Biochemist: The target is a DUF2492 family protein from Vibrionaceae, or possibly one domain of it, and the binder is an antibody Fv.

Target sequence: MKQDIHGHVVLNILIDSKEPLPRAQLEEKIESEFGSEVCFHTCSQQDLTLAELLDFLLSKKKIVATEEGLTANPERMCHH

Starting design: VH: EVQLVQSGAEVKKPGSSVKVSCKASGGSIRKSGISWVRQAPGQGLEWMGGIIVIFGTINYAQKFQGRVTITADESTSTAYMELSSLRSEDTAVYYCARRNLATRDDYYSWGQGTLVTVSS VL: NFMLTQPHSVSESPGKTVTISCTRSSGSDDDEELYWYQQRPGSAPTTVIYRYNKRPSGVPDRFSGSIDSSSNSASLTISGLKTEDEADYYCQSEDDYGRYAVFGGGTKLTVL

Computed backbone of the complex, before any changes:
């Protein structure tokens, strides 16, 4: 069964992770919960693969890539 | 089509706590985002907090941090909001709202509301 | 942190068109969610617009949403106004990560 997962689910996995999460571990977590046939959407984006979702989030600087993996962008989080 | 049914109205004394339930019919809440929103008499909607159930992501509005606890029980498809140290200003209708995060049509459906009256 | 500002009230005659604005005090044209809710007196809110311009099933197509990114604003437009549309209308958005929600102050629509 193919699910269409809101990108906030993926974002919040990364935000709740205390450490950067390697892409492969993120992929395993997504596959374990939603199966292998999934696509993603955001408010403005539709029919994304996980790779395309991550590219979009990187391009918007909502997440960053480090040597240890992916993590939420600290400059976008604590503005309060 | 999911319906949200909330627990009944409550009358509470100041200093006590209230726990409001929100039961989803017609499916699991595991892939849901659930928000709690209150409305004091004659006032607008005020967000209290929310949960993304699948991974246990919980966020509270700063105003309620330390007084509100949001939980979910997937086995009964029920979310809960508990507000402690109640004051008369907490008199309001409390709503739950749910969206399915695993579909493109992920708009909020609202519960019927729960009136909580705090009086001495 | 940001605020959403709505007019306190608007009014219009049956059959006409009304537009309710929702202006964000600061922020970006990033991919933030935006909702419009209708609340009739004594009733729970119901979603009439999500994702800026999408209608839930069962919401008449005379309800429409739009955005103007250059002014950080969104609009709810109701055409062919009916007396049953008399209600309070709220916009709601979220922060960049969908963790914190912000509601507008609400707009009372009167159908004269």

Numbering runs sequentially along each chain, without an antibody scheme. What does the site look like?

Structural biologist: All structures and outcomes here are computed, so read any effect on binding as a prediction. The site includes a helical face with target V9, N12, D16 and F34, a strand around D4 and H6, the loop from T42 to D47, and a basic patch of K60, K62 and R76.

Biochemist: What does VH R104N do in CDR-H3?

Structural biologist: It is about level with the start by the score. Arginine forms salt bridges with target D4 and D47 and a hydrogen bond to Q46, while asparagine only rests against D4. Those links apparently add little net benefit. The start remains our template, the best design so far.

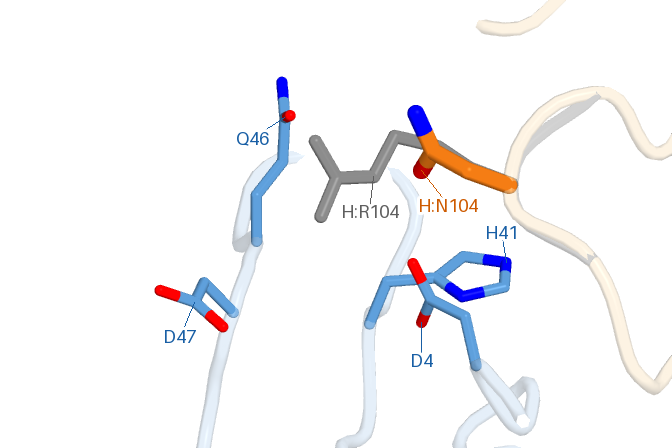
VH R104N near target D4, H41, Q46 and D47, with the old side chain gray, the new one orange and target residues blue. Each close-up shows one of several predicted models, with close polar atoms joined by dashes; the discussion ignores those that don't recur across predictions.

Biochemist: And VL D31Q, in CDR-L1?

Structural biologist: The calculation disfavors it. Aspartate hydrogen-bonds to target T42, S44 and the loop backbone, and lies against C43 and F56. Glutamine holds no lasting contact, suggesting that this loop suits a short, charged hydrogen-bond acceptor.

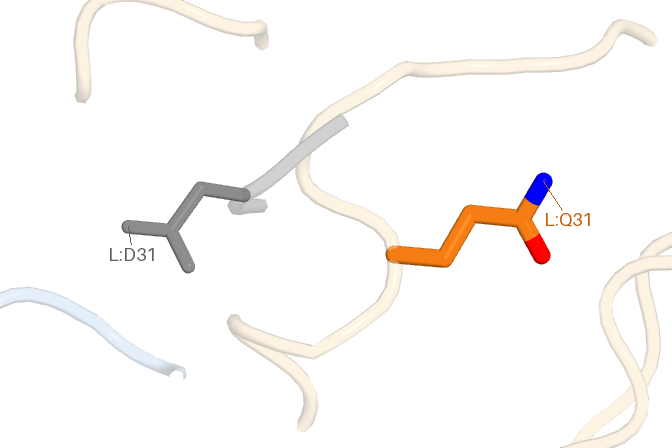
VL D31Q, with the old binder laid onto the new pose.

Biochemist: How about VL Y52H/Y97F?

Structural biologist: That variant is superior by the score and becomes the template. In CDR-L2, histidine keeps tyrosine's contact with target C43. In CDR-L3, phenylalanine gives up hydrogen bonds to the backbone of target K62 and N73, but stays among L11, I15, K62, R76 and M77 and adds A72. A nonpolar ring may suit that pocket, though neither substitution can be credited alone.

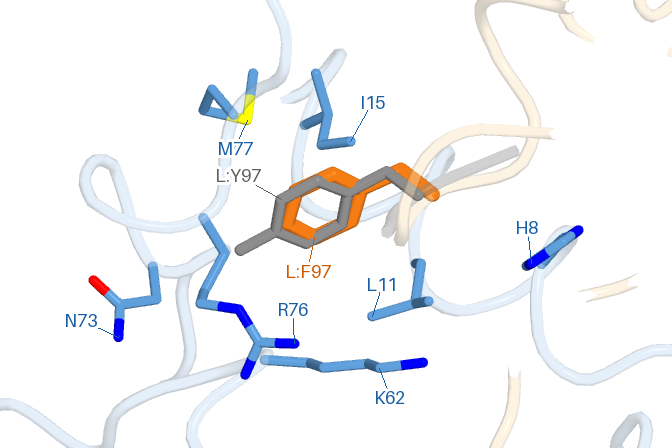
VL Y97F among target H8, L11, I15, K62, N73, R76 and M77.

Biochemist: What happens with VH F55Y/T57H in CDR-H2?

Structural biologist: It is inferior to the template by the score. Tyrosine retains phenylalanine's contacts with target I13 and K29 but loses V9 and E33. Histidine hydrogen-bonds to target D16, as threonine does, and also reaches N12. The two larger side chains may fit poorly against the helices, but their effects cannot be separated.

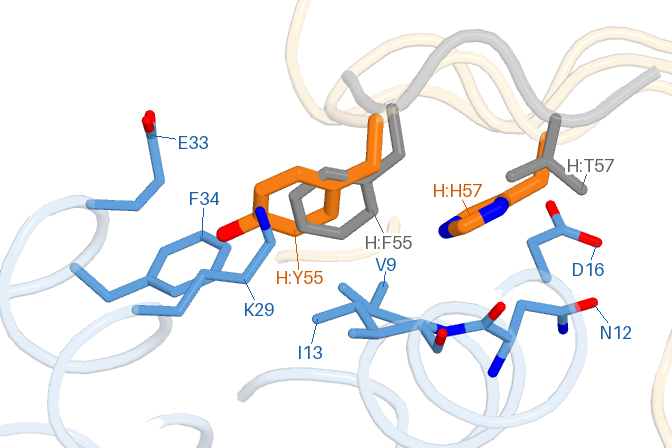
VH F55Y/T57H beside target V9, N12, I13, D16, K29, E33 and F34.

Biochemist: What about VL H52D/G98L?

Structural biologist: The calculation strongly disfavors the pair. Aspartate only grazes target C43, where histidine sits snugly. In CDR-L3, glycine brushes target H8, and leucine finds no stable partner. VL D31 also loses its hydrogen bonds to target T42 and S44, so either substitution may unsettle the neighboring CDR-L1.

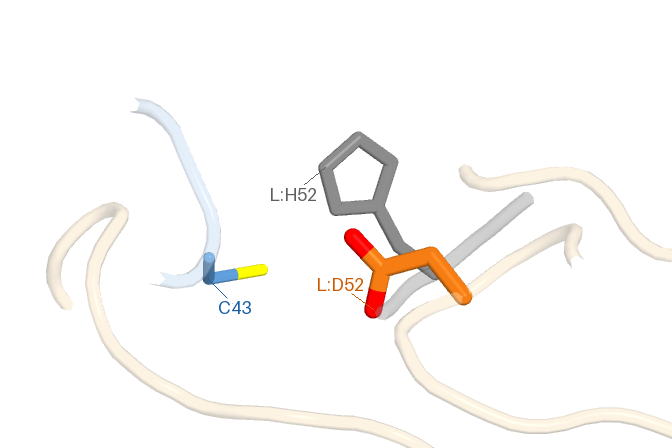
VL H52D next to target C43.

Biochemist: How does VL E32T fare?

Structural biologist: It is favored by the calculation and joins the template. Both side chains merely skim target C43, so direct contact does not explain it. Nearby in CDR-L1, VL D29 gains a salt bridge to target K60 and VL D31 settles against S44, although VL E33 and D95 lose some contacts. The benefit may come from how the loop sits.

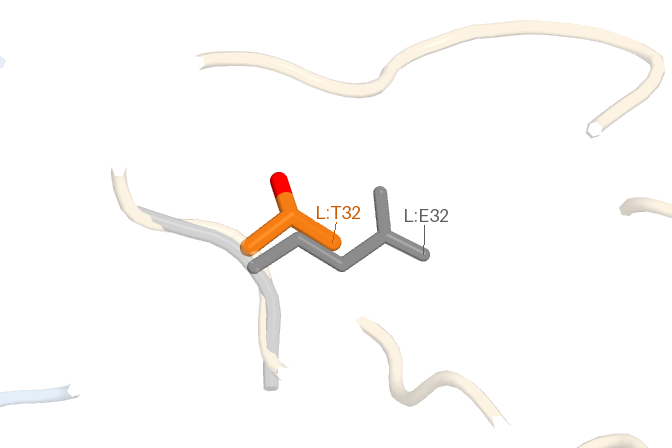
Close-up of VL E32T.

Biochemist: What does VH R104K give?

Structural biologist: It is essentially a tie by the score, so arginine stays. Lysine leans on target H41, replacing arginine's contact with Q46 and salt bridge to D47. Together with the asparagine result, this suggests some freedom at this position.

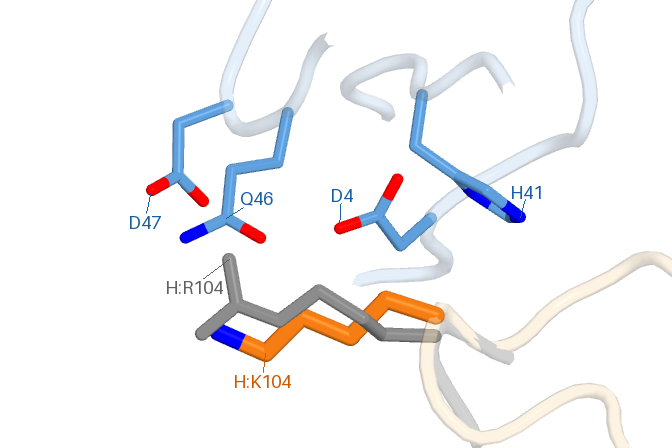
VH R104K with target D4, H41, Q46 and D47.

Biochemist: And VH T103W/VL R99S?

Structural biologist: That variant is far inferior by the score. In the template, VH T103 pairs its backbone with target D4, while VL R99 in CDR-L3 hydrogen-bonds to N12, touches I15 and forms a salt bridge with D16. The variant cannot be placed reliably on the target, so its contacts are unknown. Tryptophan's bulk, the missing arginine or both could be responsible.

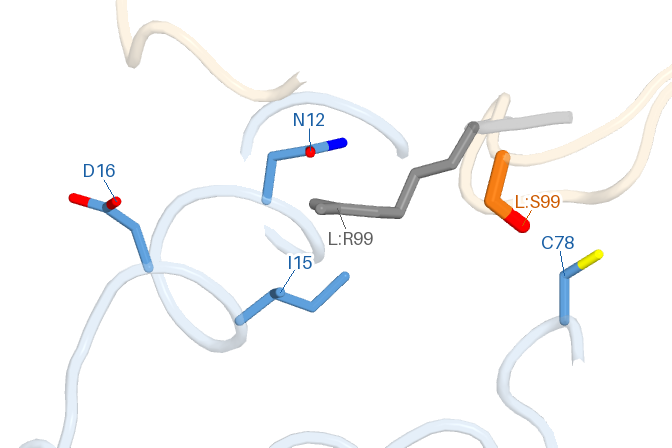
VL R99S with target N12, I15, D16 and C78.

Biochemist: What about VL R51L in CDR-L2?

Structural biologist: The calculation has no real preference, and the template stands. Leucine keeps the packing against target C43 but cannot make arginine's hydrogen bonds to the backbone of T42 and C43. Nonpolar contact seems sufficient here.

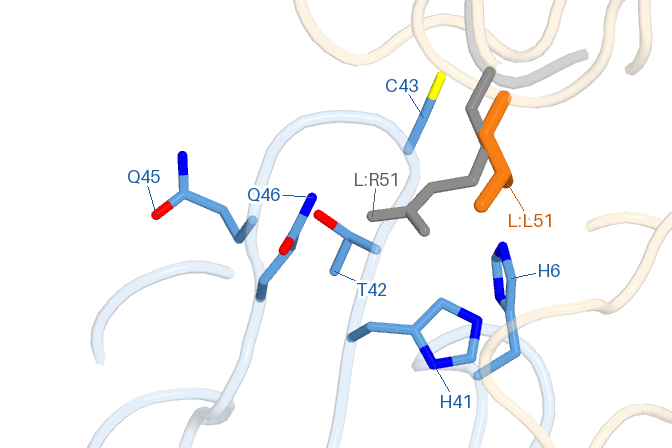
VL R51L near target H6, H41, T42, C43, Q45 and Q46.

Biochemist: How does VH L101G compare?

Structural biologist: By the score, it is inferior. This CDR-H3 leucine covers target V9 and pairs its backbone with H6, whereas glycine makes only glancing contact with D4, I5 and H6. Removing the side chain probably costs both hydrophobic packing and the stiffness that keeps the backbones aligned.

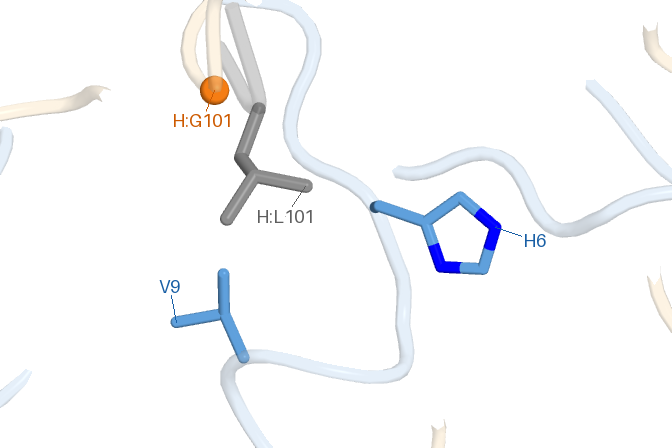
VH L101G beside target H6 and V9.

Biochemist: And VH A102R, next door?

Structural biologist: It is disfavored by the calculation. Arginine keeps alanine's backbone hydrogen bond with target D4 and adds contact with Q3, but VH K31 loses its own hydrogen bond to Q3. The long, positive side chain may be displacing that lysine.

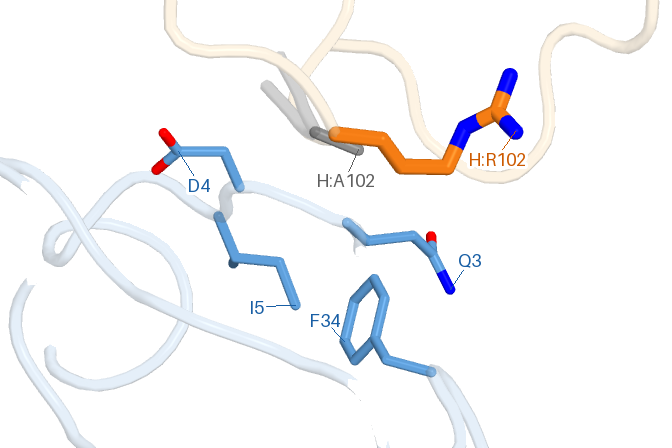
VH A102R with target Q3, D4, I5 and F34.

Biochemist: What comes of VL D31V?

Structural biologist: The calculation disfavors it heavily. In this template, aspartate has a salt bridge to target K62 as well as hydrogen bonds to T42 and S44. Valine's branched, nonpolar side chain can supply neither and makes no persistent contact. Compact size alone is apparently not enough.

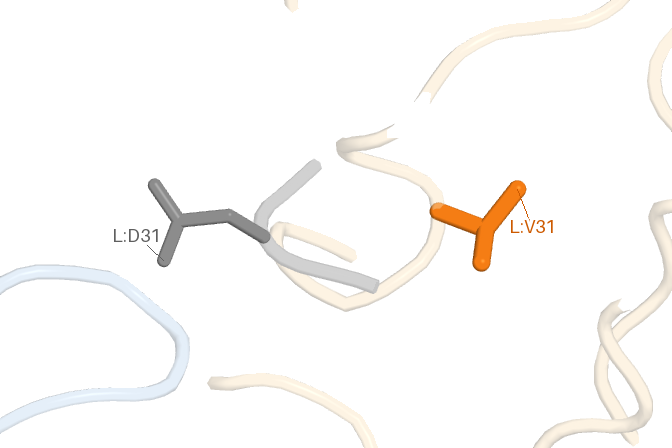
VL D31V, with the old binder superimposed on the new pose.

Biochemist: How about VH R104P/VL E33D?

Structural biologist: The pair is inferior by the score. Proline touches target D4 in place of arginine's Q46 and D47. In CDR-L1, the shorter aspartate keeps the hydrogen bond to target H6 but loses C43. Since VH position 104 tolerates other residues, proline's backbone constraint or the shortened acid is a likelier cause than losing arginine.

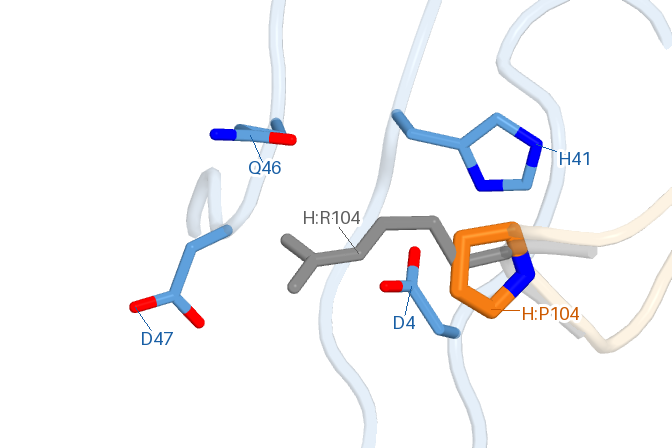
VH R104P near target D4, H41, Q46 and D47.

Biochemist: What does VH A102Y do?

Structural biologist: It comes out about even by the score, so alanine stays. Tyrosine preserves the backbone bond with target D4 and adds packing on I5 and F34. Meanwhile VH K31 loses target F34, and VH F55 loses K29 and E33, which may cancel the gain. Size alone thus seems not to explain arginine's result here.

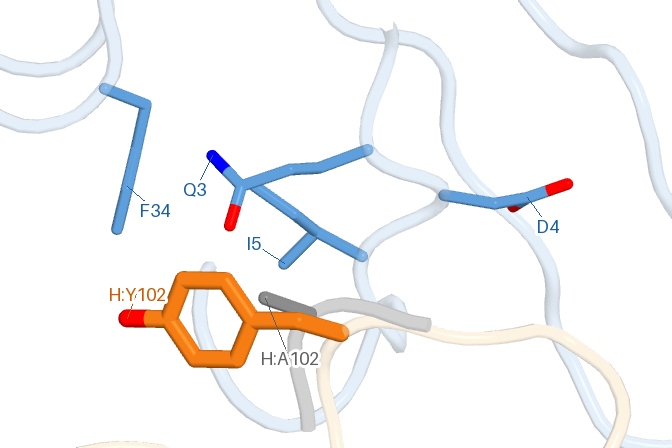
VH A102Y beside target Q3, D4, I5 and F34.

Biochemist: And VL D31L/G98H?

Structural biologist: It is inferior by the score, by a wide margin. Histidine meets target H8 more fully than glycine does, but leucine loses aspartate's whole network, and VL D29 and D30 lose their salt bridges to target K60. The other VL D31 variants make leucine the likely cause, though histidine's part is not isolated.

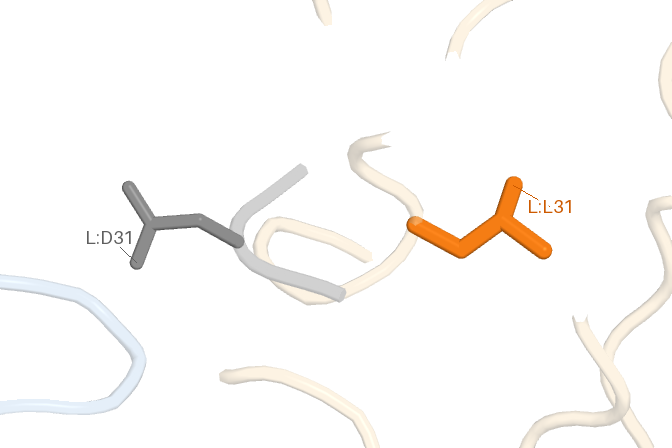
VL D31L, with the old binder overlaid on the new pose.

Biochemist: What happens with VH F55L?

Structural biologist: The calculation favors it, making this the template. Phenylalanine spans target V9, I13, K29 and E33. Leucine keeps V9 and I13, adds N12 and leaves the two charged residues. A smaller aliphatic side chain may fit this hydrophobic patch more neatly.

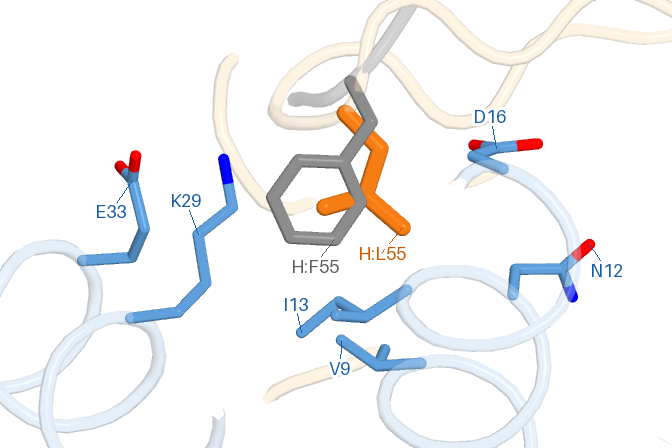
VH F55L among target V9, N12, I13, D16, K29 and E33.

Biochemist: How does VH T57Y fare?

Structural biologist: By the score, it is inferior to the template. Tyrosine lies against target N12 and D16 but lacks threonine's hydrogen bond to D16. VH L55 also loses target V9, and VL F97 loses its backbone bond to N12. The ring may crowd this helix and shift neighboring contacts.

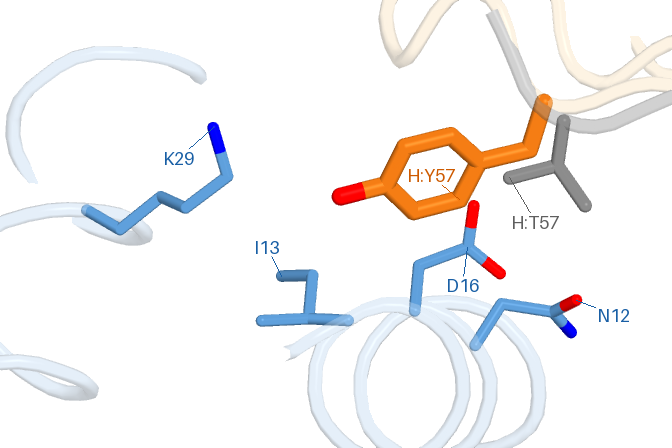
VH T57Y near target N12, I13, D16 and K29.

Biochemist: What about VL D30L?

Structural biologist: This substitution is disfavored by the calculation. Aspartate's salt bridge to target K60 disappears, and leucine finds nothing to hold. VL D31 also loses hydrogen bonds to target T42 and the S44 backbone, so the charge pair may help position CDR-L1.

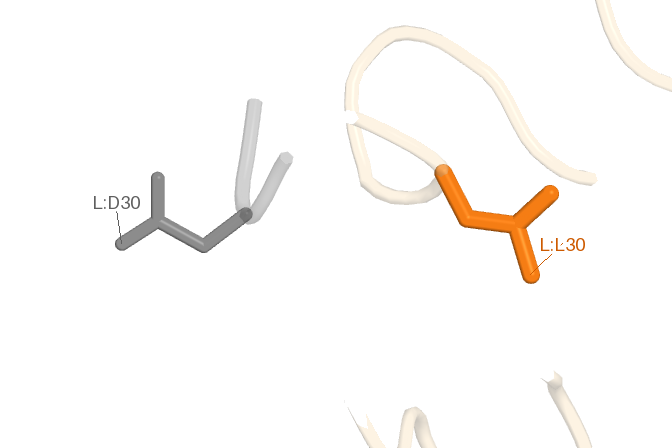
VL D30L, with the old binder laid over the new pose.

Biochemist: Which design ranks highest overall?

Structural biologist: The one carrying VH F55L and VL E32T/Y52H/Y97F. It is far superior to the start by the score, and its interface is predicted with confidence.

Final design: VH: EVQLVQSGAEVKKPGSSVKVSCKASGGSIRKSGISWVRQAPGQGLEWMGGIIVILGTINYAQKFQGRVTITADESTSTAYMELSSLRSEDTAVYYCARRNLATRDDYYSWGQGTLVTVSS VL: NFMLTQPHSVSESPGKTVTISCTRSSGSDDDTELYWYQQRPGSAPTTVIYRHNKRPSGVPDRFSGSIDSSSNSASLTISGLKTEDEADYYCQSEDDFGRYAVFGGGTKLTVL

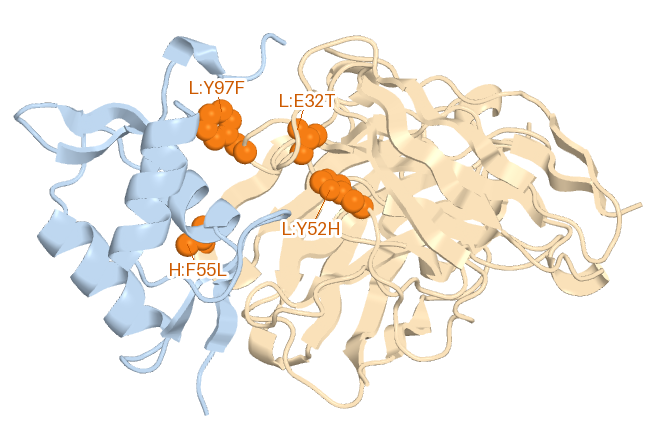
The whole final complex, with the target pale blue, the binder pale orange and side chains that differ from the start as orange spheres.

Biochemist: So what does this target want from a binder?

Structural biologist: The predictions favor an acidic CDR-L1 facing the target's loop and lysines. VL D31 is the clearest case, engaging target T42, S44 and K62, while VL D29 and D30 pair with K60. At VL position 32, however, threonine is preferred to glutamate.

Along the helices, they favor modest side chains in CDR-H2: leucine at VH 55 against target V9 and I13, and threonine at VH 57 bonding to D16. The best design also puts VL F97 against target L11, I15 and M77, VL R99 against N12 and D16, and VL H52 against C43, though none of these is varied alone.

At the target's strand, the models favor backbone pairing through VH 101 to 103, with leucine at 101 covering target V9. There is room for tyrosine at VH 102, asparagine or lysine at VH 104, and leucine at VL 51, without predicted gain.

The calculation argues against glutamine or hydrophobic residues at VL 31, leucine at VL 30, glycine at VH 101, arginine at VH 102 and tyrosine at VH 57. It also strongly disfavors VL H52D/G98L and VH T103W/VL R99S as pairs.